Redesigning a minibinder for an EthD domain-containing protein

The target is an EthD domain-containing protein from the Terrabacteria group.

Target sequence: MIKYIALYRKPADAEAFDEAYFASHLPIAAKTPGLLRAEVAKVSRVFVPGFLGEQEPHLVAEMYFESEQALKAAFASPEWQAAGANLTEIGGMDLVAMFAAEVVEG

Starting binder: HHRTAAERAAYAARVGRVIRRSFRVAGAIFRLARRSGSEPLQERADRIHRRLMDLVYEIGWSDDDDDQAELERELARLLAELRRFLAELRAQ

Here is the predicted structure of the unmutated complex.
């Protein structure tokens, strides 16, 4: 199992970003083929301030896929591409660190 | 073709800066294309953005130095294309 992780730094207008994210971005991304589960969390506390630089973390999205192959197929899908275009339009690409992580059992 | 750790870090920093700039330009393109009301311009914006996303993912999965060098050149060409498109939209 693999996760796609999007970690967003605090936007200048957090209310406007969160409204756009939850009203438009997440519903589009949720249609992605092969997506097993999406978990989105708003950061409530930062215990080691400054680790990510001056802009502290704000929101974390974790999207689960069966395999790397499923994730690659999702990336090519029109649903995922539409979610990416939406994210770019709402300014989320200026805030986000994106990476894939393998789920380790144990 | 074996890069050192320092060379890999330098590549990542250069590519990361260009990717972020590219998405910033693409955002401006989307906003102007939407404001124009033009379906052809919005479709062109969608197509170039799709190419950007595909390239970013291809870069993220690359682990061969020669492939990475070619991908960096492709990214530079795509940013230039994005900038030309933005200039066209601003001139309208």
């Amino acid at each position: 199992m693999i996760k796609y992780i999007a970690l967003y730094r605090k936007p200048a207008d957090a209310e406007a970003f969160d409204e756009a994210y939850f009203a438009s971005h997440l519903p589009i991304a949720a249609k992605t083929p092969g997506l097993l589960r999406a978990e989105v969390a708003k950061v409530s506390r930062v215990f080691v301030p400054g680790f990510l630089g001056e802009q502290e973390p704000h929101l974390v999205a974790e999207m689960y896929f069966e395999s790397e192959q499923a994730l690659k197929a999702a990336f090519a899908s029109p649903e995922w591409q539409a979610a990416g275009a939406n994210l770019t339009e709402i300014g989320g690409m200026d805030l986000v660190a994106m990476f894939a992580a393998e789920v380790v059992e144990g | 073709h074996h890069r050192t750790a320092a060379e890999r870090a330098a590549y990542a920093a250069r590519v990361g800066r260009v990717i972020r700039r590219s998405f910033r330009v693409a955002g401006a393109i989307f906003r102007l294309a939407r404001r124009s009301g033009s379906e052809p311009l919005q479709e062109r914006a969608d197509r170039i953005h799709r190419r950007l996303m595909d390239l970013v993912y291809e870069i993220g999965w690359s682990d061969d130095d020669d492939d990475q060098a070619e991908l960096e050149r492709e990214l530079a060409r795509l940013l230039a294309e994005l900038r030309r498109f933005l200039a066209e939209l601003r001139a309208q």

All structures and binding effects here are computed predictions, not experimental findings.

Round 1 makes two replacements in the binder: phenylalanine 30 to leucine and glutamine 42 to methionine. Phe30, in the first helix, rests on the target's Ala85, Thr88 and Glu89, while Gln42 has no lasting contact. Carrying both, the complex is predicted to be more stable, and this design becomes the current lead. Leu30 keeps the same partners and Met42 stays off the target. A smaller hydrophobic side chain may fit this helical surface better, though neither replacement is tested alone.

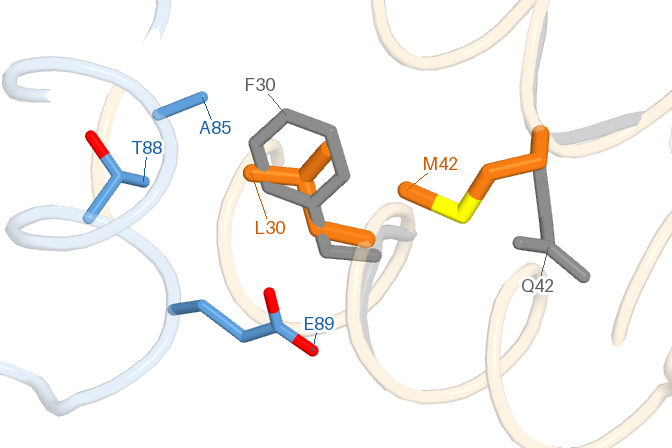
Phenylalanine 30 to leucine, from the round that also changes glutamine 42 to methionine, with old side chains gray, new ones orange and the target's Ala85, Thr88 and Glu89 blue. Throughout, dashed lines are the polar contacts of just the one model drawn; a bond that most other predictions lack is treated as absent in the text.

Round 2 changes glycine 27, which grazes the target's Thr88, to proline, and the new leucine 30 to asparagine. This makes for a far worse predicted binder. Pro27 meets Thr88, but Asn30 hardly reaches the target, and the binder's Arg31 loses its hydrogen bond to the target's Glu89 backbone. Proline probably disturbs the helix, while asparagine offers little hydrophobic surface.

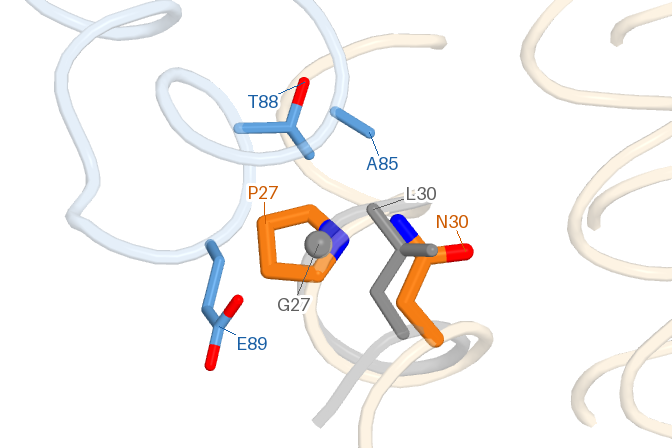
Glycine 27 to proline and leucine 30 to asparagine, with the target's Ala85, Thr88 and Glu89.

Round 3 tries alanine 26 to tyrosine and arginine 34 to alanine. Ala26 brushes the target's Thr88, and Arg34 forms a salt bridge with its Glu89. Predicted binding drops sharply. The complex cannot be modelled reliably, so crowding by tyrosine and the missing positive charge are only possible explanations.

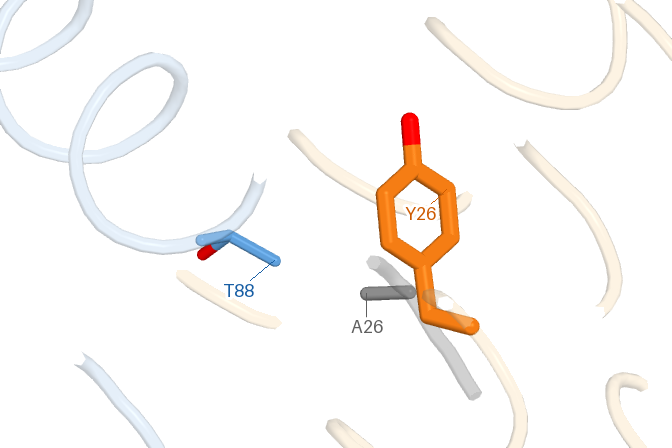
Alanine 26 to tyrosine, with the target's Thr88.

Round 4 changes alanine 13 to proline, histidine 49 to aspartate and arginine 50 to lysine. Ala13 is off the interface. In the second helix, His49 covers the target's Gly84, Ala85 and Thr88, hydrogen bonding to the last, and Arg50 lies against its Gln81. The result is a large loss of predicted affinity. Lys50 keeps its contact and Asp49 keeps the hydrogen bond, but Asp49 leaves Gly84, and the binder's Met53 and Asp54 let go of Gln81. Losing the histidine ring and putting proline in a helix could both hurt.

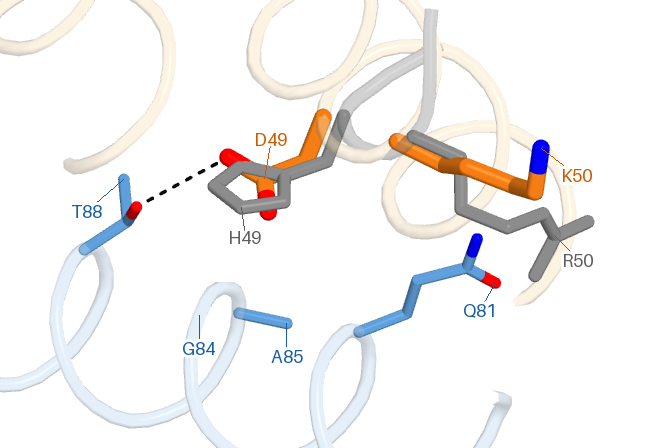
Histidine 49 to aspartate and arginine 50 to lysine, with the target's Gln81, Gly84, Ala85 and Thr88.

Round 5 takes leucine 30 to tryptophan, histidine 49 to valine and arginine 50 to histidine, all of which face the target's helix between Gln81 and Glu89. The modelled association is much weaker than in the current lead. No dependable arrangement emerges. Tryptophan may be too bulky, and valine's side chain cannot hydrogen bond to Thr88.

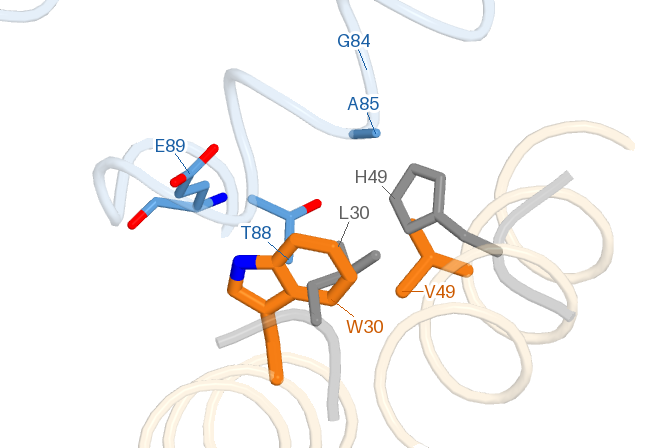
Leucine 30 to tryptophan and histidine 49 to valine, with the target's Gly84, Ala85, Thr88 and Glu89.

Round 6 changes phenylalanine 23 to leucine and arginine 24 to tyrosine. Phe23 sits against the target's Thr88 and Met93, and Arg24 pairs with its Asp94. With these, the computed complex appears far less stable. Leu23 only skims Thr88, Tyr24 finds no regular partner, and the binder's Met53 shifts from the target's Gln81 and Gly84 to Met93. Perhaps the phenyl ring fills a space that keeps the helices seated.

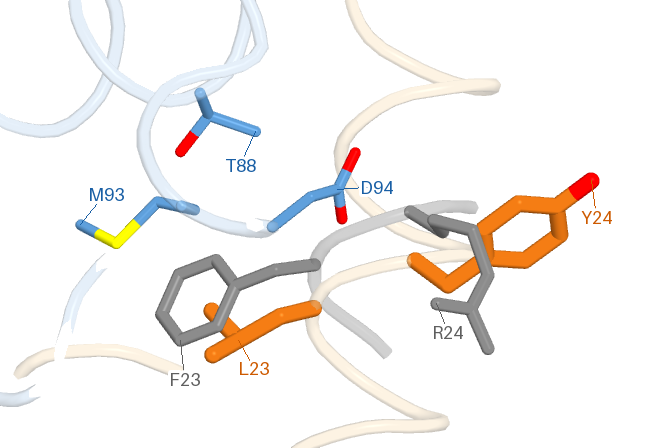
Phenylalanine 23 to leucine and arginine 24 to tyrosine, with the target's Thr88, Met93 and Asp94.

Round 7 combines arginine 24 to lysine, leucine 30 to glutamine and tryptophan 61 to tyrosine. Arg24 and Leu30 hold the contacts already described, and Trp61 leans on the target's Glu68, Lys72 and Phe75. The predicted binder is worse. Lys24 and Tyr61 keep their predecessors' partners, while Gln30 trades some packing for hydrogen bonds to the target's backbone at Ala85 and Glu89. Those bonds may not repay the cost of pulling a polar group out of water.

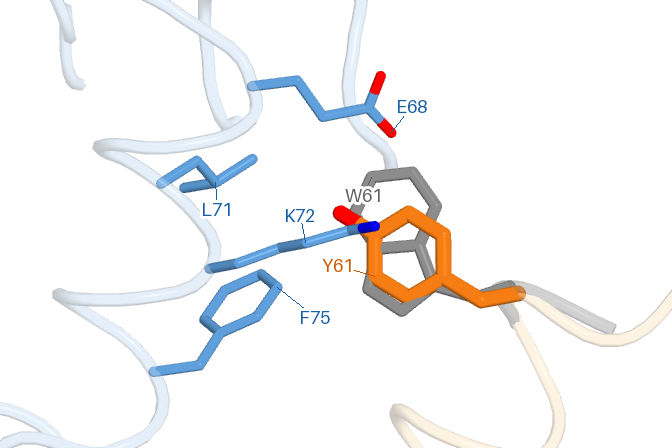
Tryptophan 61 to tyrosine, with the target's Glu68, Leu71, Lys72 and Phe75.

Round 8 changes phenylalanine 23 to threonine, arginine 34 to isoleucine and aspartate 46 to asparagine. Phe23 meets the target's Thr88 and Met93, Arg34 pairs with its Glu89, and Asp46 just reaches its Ala85. Expected binding falls steeply. Asn46 changes little, but Thr23 loses Thr88, and Ile34 touches Glu89 without a salt bridge. The binder's Met53 shifts as in round 6, again suggesting that a smaller residue 23 leaves a gap.

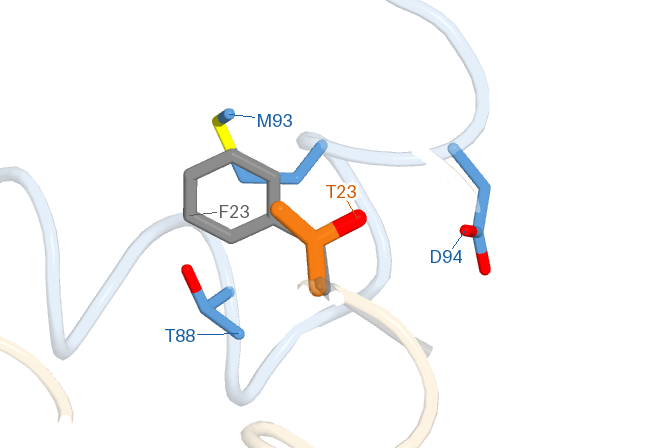
Phenylalanine 23 to threonine, with the target's Thr88, Met93 and Asp94.

Round 9 tries alanine 26, beside the target's Thr88, to valine, and tyrosine 57 to tryptophan. Tyr57 nestles against the target's Phe75 and Trp80 and hydrogen bonds to the latter. Predicted affinity suffers a large loss. Val26 adds no contact. Trp57 reaches the target's Met98 but lacks the hydrogen bond, and the binder's Met53 leaves Gln81 and Gly84. The larger ring may push its neighbors out of place.

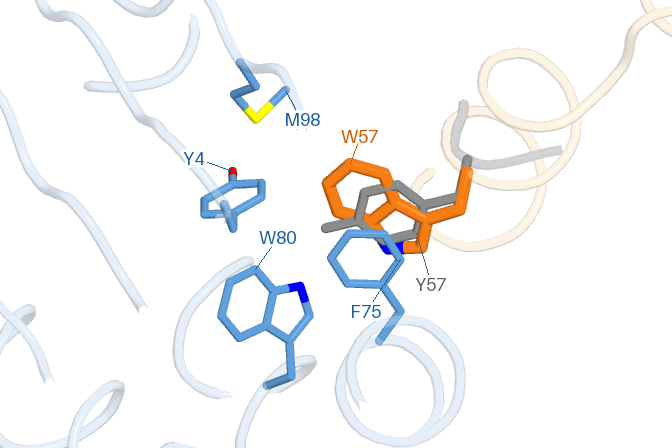
Tyrosine 57 to tryptophan, with the target's Tyr4, Phe75, Trp80 and Met98.

Round 10 changes arginine 24, the partner of the target's Asp94, to glycine, and aspartate 54, hydrogen bonded to its Gln81, to asparagine. The modelled association is about as strong as before, and the current lead stays. Asn54 keeps the hydrogen bond, while Gly24 gives up the salt bridge. That bridge therefore seems dispensable, unless asparagine offsets its loss.

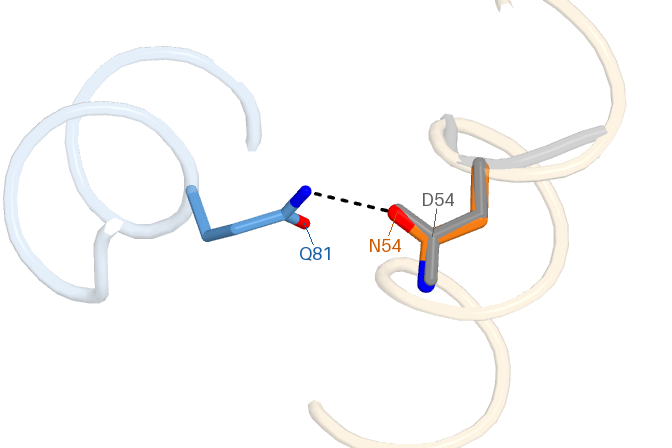
Aspartate 54 to asparagine, with the target's Gln81.

Round 11 takes leucine 30, on the target's Ala85, Thr88 and Glu89, to valine, and arginine 50, on its Gln81, to histidine. Carrying these, the complex is predicted to be much less stable. His50 still meets Gln81, but Val30 only brushes Glu89. Valine is probably too short, although histidine may share the blame.

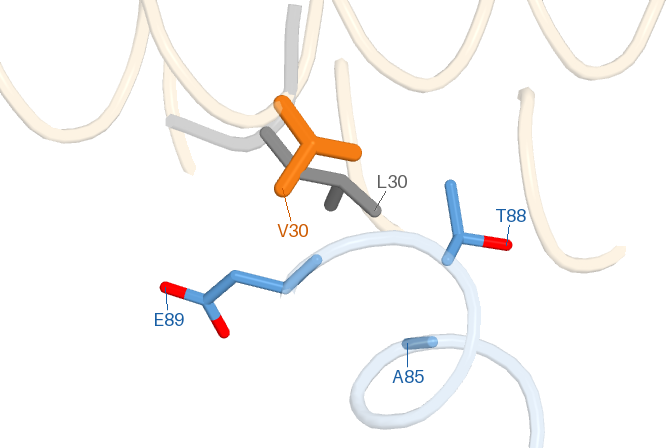
Leucine 30 to valine, with the target's Ala85, Thr88 and Glu89.

Round 12 changes alanine 26 to serine, leucine 30 to histidine and arginine 34 to glutamate, on successive helical turns facing the target's Ala85, Thr88 and Glu89. They make for a far poorer predicted binder. Its placement is too uncertain to read contacts, but added polarity and a negative charge near Glu89 are plausible causes.

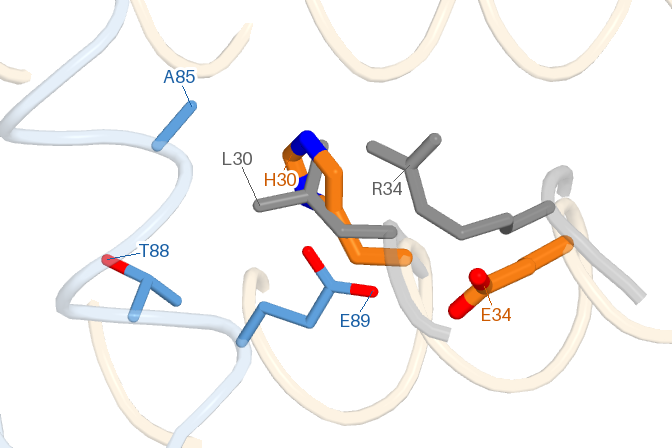
Leucine 30 to histidine and arginine 34 to glutamate, with the target's Ala85, Thr88 and Glu89.

Round 13 tries phenylalanine 23 to isoleucine, arginine 24 to glutamate and leucine 30 to glutamate. The old residues span the target's surface from Ala85 to Asp94. Computed binding goes down a long way, with no trustworthy model of the complex. The glutamates could be repelled by the target's Asp94 and Glu89, and the ring at 23 is gone too.

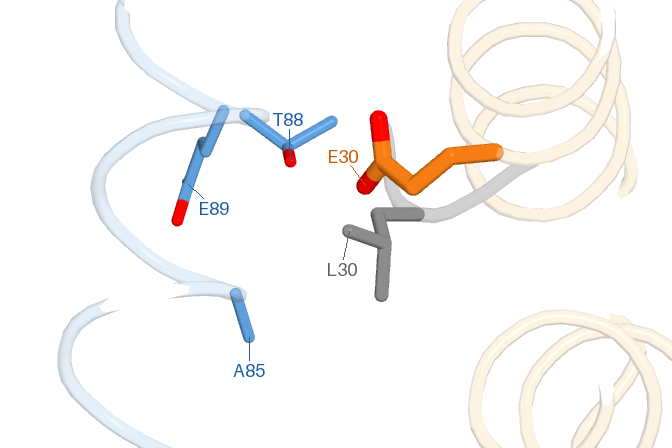
Leucine 30 to glutamate, with the target's Ala85, Thr88 and Glu89.

Round 14 changes alanine 10, away from the interface, to glutamate, and arginine 50, on the target's Gln81, to lysine. Predicted affinity is roughly level, and neither replacement is kept. Glu10 stays clear and Lys50 preserves the contact. Either long, positive side chain seems to serve, which points to the other replacements as the trouble in round 4.

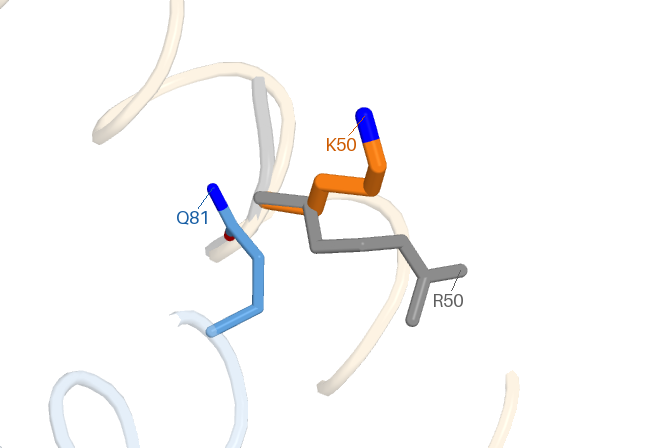
Arginine 50 to lysine, with the target's Gln81.

Round 15 changes arginine 20 to methionine, alanine 26 to lysine and aspartate 46 to phenylalanine. These lightly touch the target's Asp94, Thr88 and Ala85, respectively. The modelled association is far weaker. Met20 loses contact, Lys26 hydrogen bonds to Thr88 and Phe46 settles on Ala85, but the binder's Leu30 comes off Ala85 and Glu89, and its Arg24 loses the salt bridge. The added bulk may displace more useful packing.

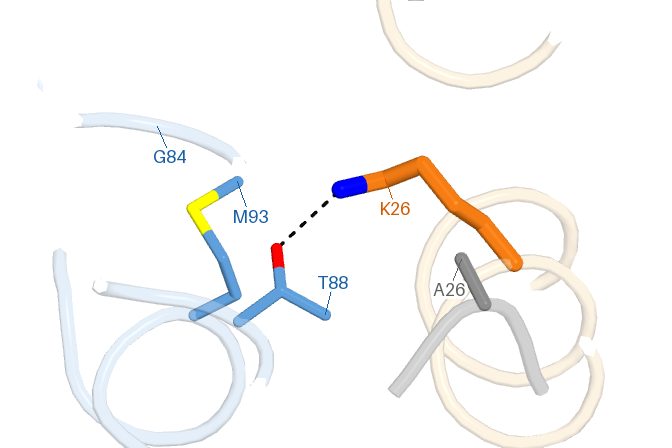
Alanine 26 to lysine, with the target's Gly84, Thr88 and Met93.

Round 16 combines aspartate 46 to leucine, aspartate 54 to asparagine and tryptophan 61 to phenylalanine. Asp46 skims the target's Ala85, Asp54 hydrogen bonds to its Gln81, and Trp61 lies on its Glu68, Lys72 and Phe75. With all three, the predicted complex is more stable, and this becomes the current lead. The contacts are essentially unchanged and do not explain the gain. Shedding negative charge near a target surface rich in acidic residues might help.

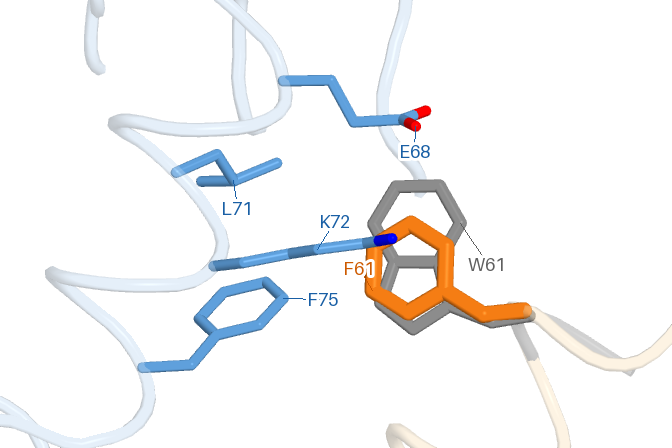
Tryptophan 61 to phenylalanine, with the target's Glu68, Leu71, Lys72 and Phe75.

Round 17 changes arginine 34, paired with the target's Glu89, to glutamate, and the new leucine 46, near its Ala85, to methionine. This makes for a worse predicted binder. Met46 packs more fully on Ala85, but Glu34 sits close to Glu89 and the binder's Leu30 loses touch with that residue. Repulsion in place of a salt bridge is the likely cause.

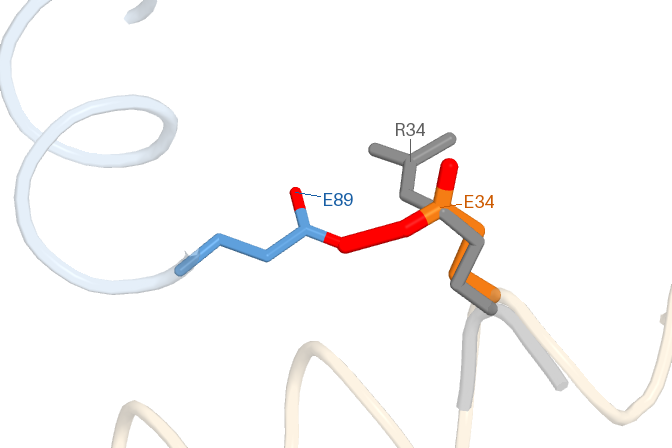
Arginine 34 to glutamate, with the target's Glu89.

The best design overall comes from round 16 and carries Leu30, Met42, Leu46, Asn54 and Phe61. It is predicted to bind far better than the starting design, with a confidently modelled interface.

Final binder: HHRTAAERAAYAARVGRVIRRSFRVAGAILRLARRSGSEPLMERALRIHRRLMNLVYEIGFSDDDDDQAELERELARLLAELRRFLAELRAQ

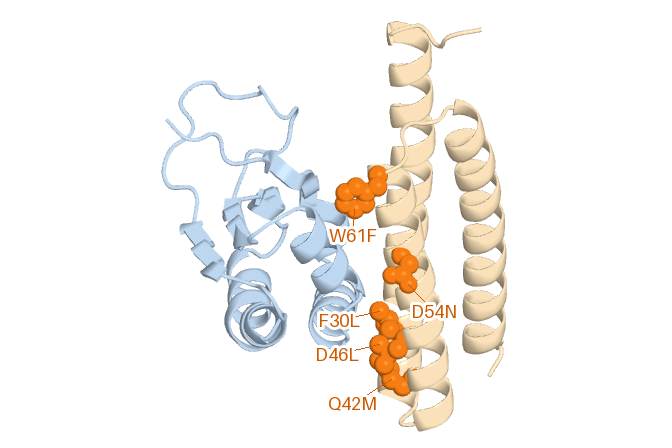
The final complex, with the target pale blue, the binder pale orange and side chains that differ from the start as orange spheres.

On the binder's first helix, the predictions favor phenylalanine at 23 against the target's Met93, leucine at 30 across its Ala85, Thr88 and Glu89, and arginines at 31 and 34 engaging the backbone and charge of Glu89. The salt bridge from position 24 seems less important.

On the second helix, they favor His49 at the target's Thr88, then arginine or lysine at 50, Met53 and a hydrogen bonding residue at 54 around its Gln81. Tyr57 suits the target's Phe75 and Trp80, and phenylalanine at 61 suits its Glu68, Lys72 and Phe75.

Since replacements came in groups, individual blame is uncertain. Still, the predictions argue against helical prolines, acidic residues facing Glu89, anything larger than alanine at 26, smaller residues at 23, and short, polar or very bulky ones at 30.